# Tuning a minibinder against phosphopantetheine adenylyltransferase

The starting design is a 66-residue minibinder that rests two helices and their connecting loop against its target, phosphopantetheine adenylyltransferase from Actinobacillus pleuropneumoniae serotype 3. Every structure and binding change here is a computational prediction, not an observation.

Target sequence: MSYTVIYAGTFDPMTNGHLDIIERASELFGQVIVAVAKNPSKQPLFSLEERTALVRQSCAHLANVQAVGFSGLLADFAKQHQAKALVRGIRGSDDIEYEIQLAQLNDKLSGRLDTVFLPPSVTWRYLSSTMVREIYRHQGDVAQFVPNAVLCALKEKE

Starting design: MPYIEERDGKFYLIDDDNNGKEYPISEFEEAGLSDKELLQLLSQAMMFVEDPEERELLREIVRRLQ

In silico complex, binder last:
């Protein structure tokens, strides 16, 4: 039995921490949909279309991964794609009650939608898009934190 | 995607996917949504909010609506 799961985020930008989770999910499930959410920021670093394309390029080595931009409720998107579960990264005990509450709420509102938690590797434990954006804004080097496609896109914005 | 703003000590859920429509969440009765509709927007905000104070606020609001 092959399962489809959804890994959702804003990915502005995608980081190596995100890629790590996607790769782990691709080894565990039949298909992974990386759902790129519309970002509420008035000044996103990349457009929805750019973020979706960068995820797609960064995951091109993974045959069972696709990137899809979406707006609206993630629960509706998950139903549309017949996803078995959501995948979420979890970094520590400070998250756990929040993530359990969110998982239970999604399950209730969607009729049945499970959540699977994957911890990041130790290397990327504290890595976030916010951290990358802050380093980039101060003209720091982010090459170690992002996939190459993202790095090239950031250099083009200079 | 929905997000939270604080204005004059009150909190609002902003539904960016619906022309920025605003829902007061400090006093749930003022939102004009059913509990289910509000919980759907709150779950969406919970998926993507990173700020610790906003995350705790969202947790509390959802707890009180259930």
């Amino acid at each position: 039995m092959s399962y489809t799961v959804i890994y959702a985020g804003t990915f502005d930008p995608m980081t190596n921490g995100h890629l790590d989770i996607i790769e782990r999910a691709s080894e565990l499930f039949g298909q992974v949909i990386v759902a790129v959410a519309k970002n509420p920021s008035k000044q996103p670093l990349f457009s929805l279309e750019e973020r979706t394309a960068l995820v797609r390029q960064s995951c091109a080595h993974l045959a069972n991964v696709q990137a899809v931009g979406f707006s609206g409720l993630l629960a509706d998107f998950a139903k549309q794609h017949q996803a078995k579960a959501l995948v979420r990264g979890i970094r520590g005990s400070d998250d756990i009650e929040y993530e359990i509450q969110l998982a239970q709420l999604n399950d209730k509102l969607s009729g049945r939608l499970d959540t699977v938690f994957l911890p990041p590797s130790v290397t990327w434990r504290y890595l976030s898009s916010t951290m990358v954006r802050e380093i980039y804004r101060h003209q720091g080097d982010v090459a170690q934190f992002v996939p190459n496609a993202v790095l090239c896109a950031l250099k083009e914005k200079e | 995607m929905p997000y939270i703003e604080e204005r004059d000590g009150k909190f609002y859920l902003i539904d960016d996917d619906n022309n920025g429509k605003e829902y007061p969440i400090s006093e749930f009765e003022e939102a004009g949504l059913s509990d289910k509709e509000l919980l759907q927007l709150l779950s969406q905000a919970m998926m993507f909010v990173e700020d610790p104070e906003e995350r705790e606020l969202l947790r509390e609001i959802v707890r009180r609506l259930q």

The binder's first helix lies along target Leu73, Leu102, Leu105 and Leu109. In the loop, binder Phe48 meets target Ala8, Gly9 and Ala37, while the second helix faces target Tyr98, Glu99 and Gln101. Each candidate carries edits to the template, the best binder so far, and is compared with it.

## Candidate 1

Can you say whether Y3L, V62A and Q66R together raise binding?

Prediction: They don't; they lower it, and the template stays. In the second helix, binder Ala62 keeps target Gln101 but loses the contact valine makes with target Leu105, a plausible cost of shortening it. Binder Leu3 still meets target Pro40, and binder Arg66 finds no lasting partner.

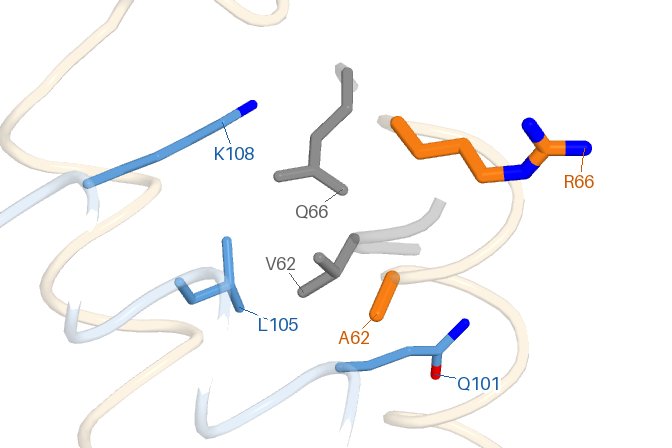
Q66R and V62A near target Gln101, Leu105 and Lys108, with old side chains gray, new ones orange and target residues blue. Only one of the repeated predictions is pictured each time, with dashes for its possible hydrogen bonds; the text goes by what most predictions agree on, which may be fewer bonds.

## Candidate 2

Would M46E and F48L hurt how this binder sticks to the target?

Prediction: Yes, they are expected to hurt, so neither is kept. Binder Glu46 hydrogen-bonds to target Tyr98 but brings a charge against greasy target Leu102. Binder Leu48 holds target Ala8 and Gly9 without reaching Ala37. Either change could be responsible.

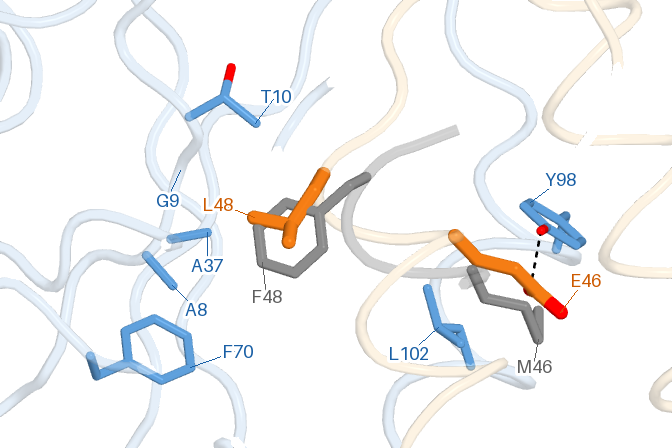
F48L and M46E with target Ala8, Gly9, Ala37, Tyr98 and Leu102.

## Candidate 3

Could I61A and R63E, both in the second helix, cost the binder some of its grip?

Prediction: No, the modelled grip tightens, and this becomes the template. The contacts don't explain why: binder position 61 stays clear of the target, and position 63 only grazes target Gln101 before and after.

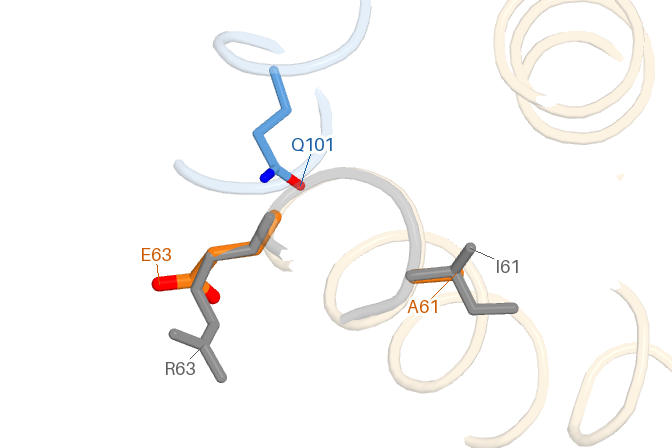
R63E and I61A, with target Gln101.

## Candidate 4

Do L39A and R55M raise binding?

Prediction: They don't; computed binding falls, and both are dropped. Binder Met55 still lies against target Tyr98 and removes a like charge near target Arg88, but it cannot form arginine's salt bridge to target Glu99. That loss may matter, though binder Ala39 also gives up packing against target Leu105.

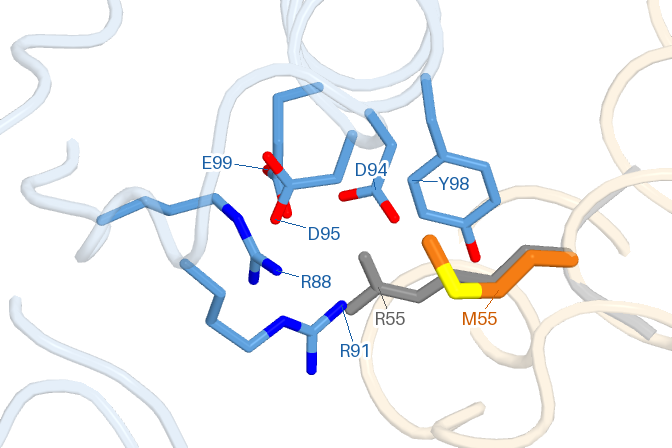
R55M among target Arg88, Tyr98 and Glu99.

## Candidate 5

Would Q40N, E50D and L58K hurt how the binder sticks?

Prediction: Yes, they should hurt badly, and the template stands. In the loop, the shorter binder Asp50 loses glutamate's hydrogen bond to target Thr130. Binder Asn40 keeps target Leu73 and adds Leu109. Binder position 58 hardly meets the target either way, so lysine might instead unsettle the binder's own fold.

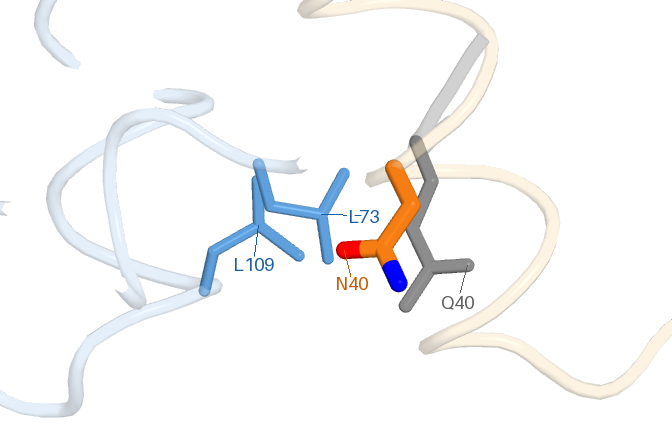
Q40N beside target Leu73 and Leu109.

## Candidate 6

Could M46Y, F48S and V49I cost the binder some grip?

Prediction: Yes, the modelled grip loosens greatly, so none is kept. Binder Tyr46 gains packing with target Leu105 and a hydrogen bond to Gln101, while binder Ile49 stays peripheral. The likelier culprit is binder Ser48, too small to cover target Thr10, Ala37 and Pro40 as the template's phenylalanine does.

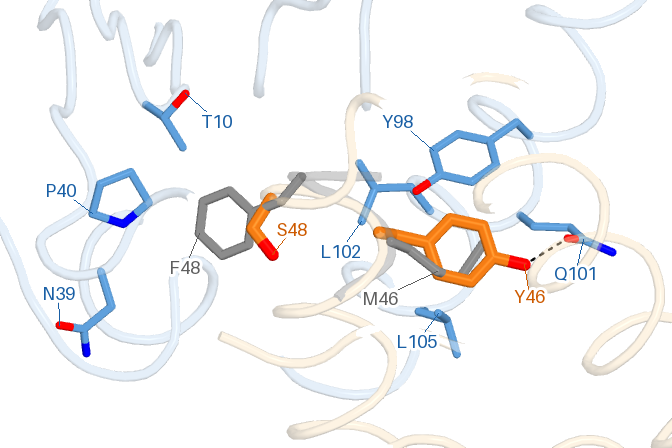
M46Y and F48S with target Thr10, Pro40, Tyr98, Gln101 and Leu105.

## Candidate 7

Can you say whether Q44S, F48W and Q66E raise binding?

Prediction: They don't; binding is about flat, and the template stays. Binder Trp48 keeps target Thr10 and Ala37 and trades Pro40 for Phe70, suggesting that another aromatic ring can serve here. Binder Ser44 loses a hydrogen bond to the backbone of target Gly72, and binder Glu66 remains marginal. Gains and losses may cancel.

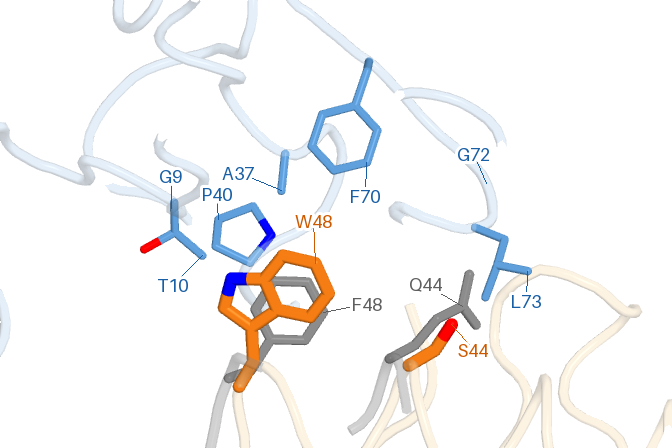
F48W and Q44S near target Thr10, Ala37, Phe70, Gly72 and Leu73.

## Candidate 8

Would M46L and R59N hurt how the binder sticks?

Prediction: Yes, they are expected to hurt, and both are set aside. Short, neutral binder Asn59 keeps target Tyr98 but loses arginine's salt bridge to Glu97 and its contacts with Gln101. Binder Leu46 also loses target Gln101, so the cost may be shared.

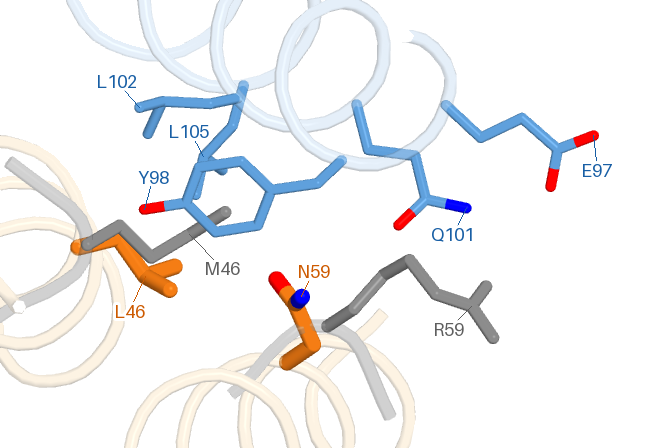
M46L and R59N facing target Glu97, Tyr98, Gln101 and Leu102.

## Candidate 9

Could K36R, Q40K and V49N cost the binder some grip?

Prediction: No, the computed grip tightens, making this the template. In the first helix, binder Arg36 lies against target Leu109 and hydrogen-bonds to its backbone, where lysine has no stable contact. Binder Lys40 adds target Leu109 to Leu73. These long side chains probably help by laying their carbon stems over the leucines. Binder Asn49, like valine, only brushes target Tyr98.

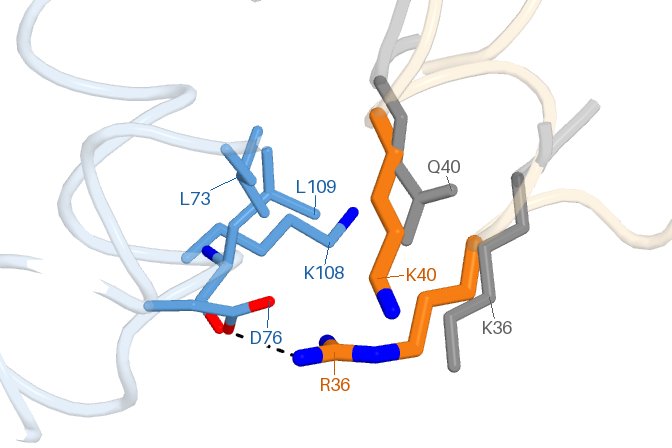
Q40K and K36R around target Leu73 and Leu109.

## Candidate 10

Do D35N, L39S and R59K raise binding?

Prediction: They do, and all three pass into the template. Binder Asn35 gains a hydrogen bond to target Lys108, and binder Ser39 meets target Leu109 instead of Leu105 and Lys108. Binder Lys59 keeps target Tyr98 and Gln101, reaches Glu97 and forms a salt bridge with Asp95. Positive charge suits that acidic patch, though no edit is tested alone.

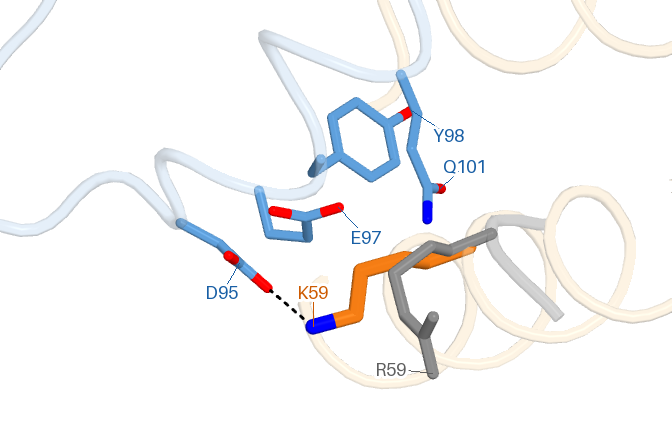
R59K with target Asp95, Glu97, Tyr98 and Gln101.

## Candidate 11

Would R36D, R55Q and K59E hurt how the binder sticks?

Prediction: Yes, they should hurt, so the template is unchanged. Binder Asp36 loses its hold on target Leu109, and binder Gln55 and Glu59 forfeit the salt bridges to target Glu99 and Asp95, respectively. New hydrogen bonds to the target backbone apparently cannot make up for removing positive charge beside an acidic surface.

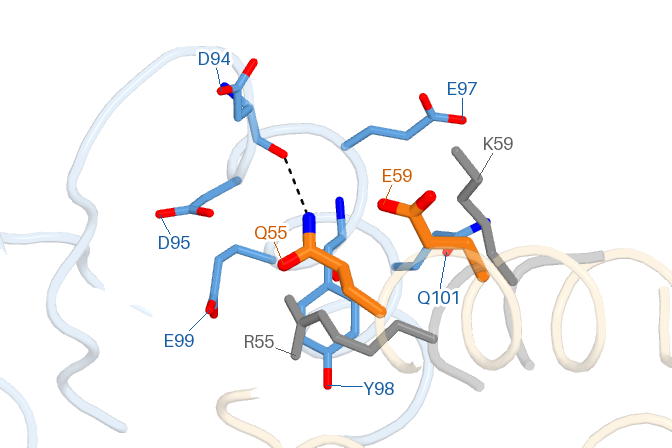
K59E and R55Q near target Asp94, Asp95, Tyr98 and Glu99.

## Candidate 12

Could N35D, K40Q and L58I cost the binder some grip?

Prediction: Yes, the modelled grip loosens sharply, and the edits are discarded. The binder shifts its pose. Its Gln40 gains hydrogen bonds to target Ala75, Asn106 and Ser110 but leaves Leu109, and its Asp35 lacks the bond to target Lys108. Binder Ile58 makes no lasting contact. The first helix may be less well seated despite its new bonds.

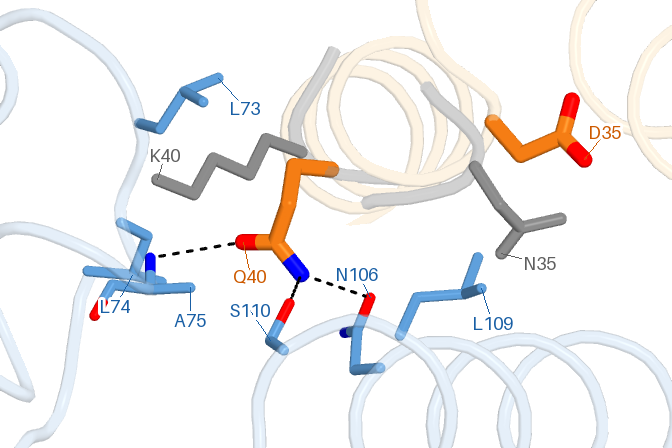
K40Q and N35D near target Leu73, Ala75, Asn106 and Leu109, with the old binder laid onto the new pose.

## Candidate 13

Can you say whether S43R and K59Q raise binding?

Prediction: They don't; they lower it, and neither is kept. Binder Gln59 loses the salt bridge to target Asp95, although binder Arg55 picks one up. Binder Arg43 reaches target Leu109 and Ser110 but gives up serine's hydrogen bond to Asn106. Nearby, binder Lys40 leaves target Leu73, which may reflect crowding.

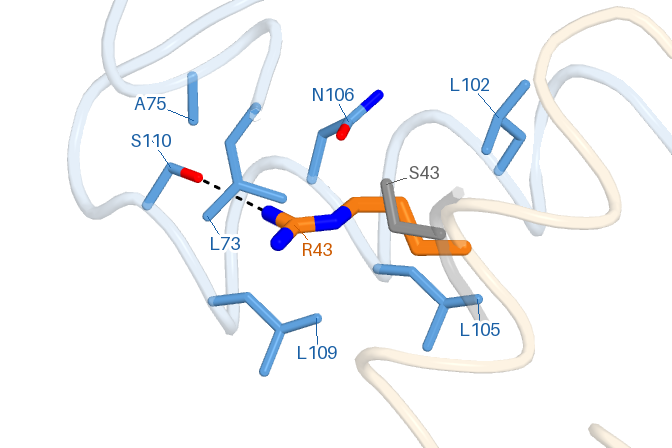
S43R among target Leu105, Asn106, Leu109 and Ser110.

## Candidate 14

Would S43L, F48S and E50S hurt how the binder sticks?

Prediction: Yes, a large loss is expected, and the template stays. Binder Leu43 packs widely among the target's leucines, but binder Ser48 vacates the patch from target Ala8 to Thr10 and Ala37. Binder Met47 also loses target Arg88 and Leu102, while position 50 stays marginal. Losing the ring is again the leading suspect.

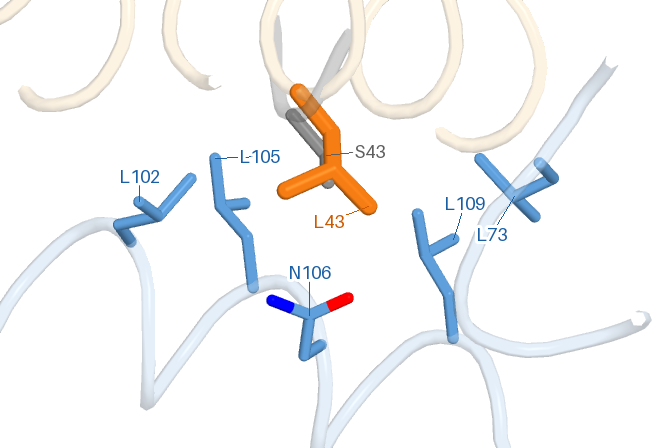
S43L with target Leu73, Leu102, Leu105, Asn106 and Leu109.

## Candidate 15

Could F48L, N49V and V62I cost the binder some grip?

Prediction: Yes, the computed grip is much looser, so none is kept. Binder Ile62 adds target Leu105, and binder Val49 remains peripheral. Binder Leu48, however, only skims phenylalanine's site, and binder Met47 again loses target Arg88 and Leu102. Hydrophobicity alone seems insufficient at position 48.

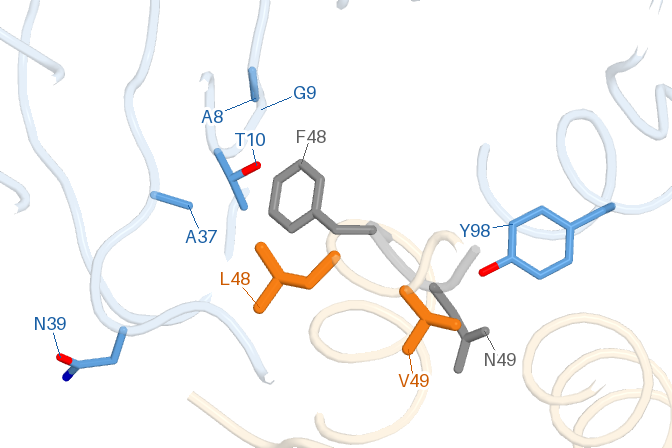
F48L and N49V with target Ala8, Gly9, Thr10, Ala37 and Tyr98.

## Candidate 16

Do S43A, D51N and K59R raise binding?

Prediction: They don't; modelled binding is about level, and the template stands. Binder Ala43 keeps target Leu105 without the hydrogen bond to Asn106, and binder Asn51 stays off the interface. Binder Arg59 loses the bridge to target Asp95 but remains against Glu97 and Tyr98. Small size at 43 and positive charge at 59 may count for more than either particular bond.

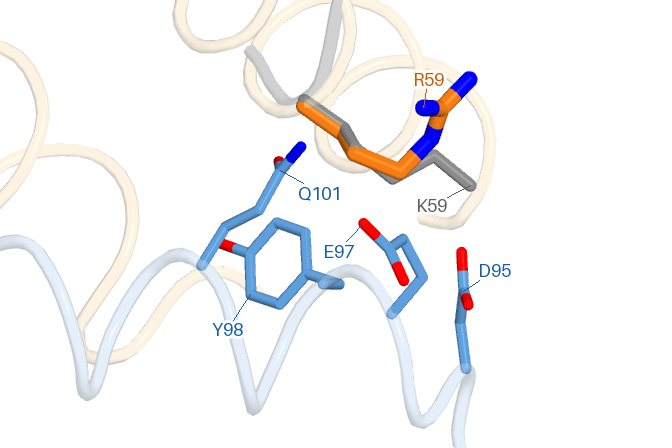
K59R facing target Asp95, Glu97, Tyr98 and Gln101.

## What this target wants from a binder

Candidate 10 is the best overall, carrying D35N, K36R, L39S, Q40K, V49N, R59K, I61A and R63E. It is predicted to bind far better than the start, with a confidently modelled interface.

Final design: MPYIEERDGKFYLIDDDNNGKEYPISEFEEAGLSNRELSKLLSQAMMFNEDPEERELLKEAVERLQ

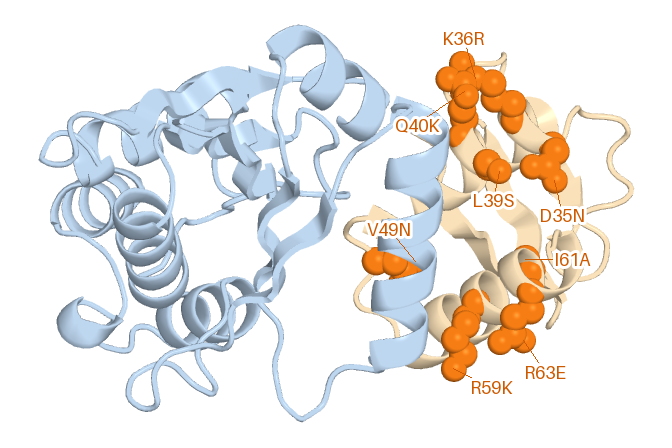
The whole final complex, with the target pale blue, the binder pale orange and side chains that differ from the start as orange spheres.

Because the edits come in groups, each position's role is an inference. The predictions favor an aromatic ring at binder position 48, over target Ala8, Gly9, Thr10 and Ala37. Phenylalanine fits and tryptophan appears tolerated, whereas every candidate with leucine or serine fares worse. Beside it, binder Met46 and Met47 cover target Tyr98, Leu102 and Leu74. No candidate replacing Met46 improves, and Met47 is untested.

Along the binder's first helix, the predictions favor long Arg36 and Lys40 over target Leu109, Asn35 toward target Lys108, and small serine or alanine at 43. In the second helix, they favor Arg55 and either lysine or arginine at 59, facing target Asp95, Glu97 and Glu99.

The predictions argue against losing the ring at binder position 48, putting neutral or acidic residues at 55 or 59, and adding bulk at 43. Binder Leu58 also deserves caution: it hardly meets the target, yet both candidates that replace it fare far worse.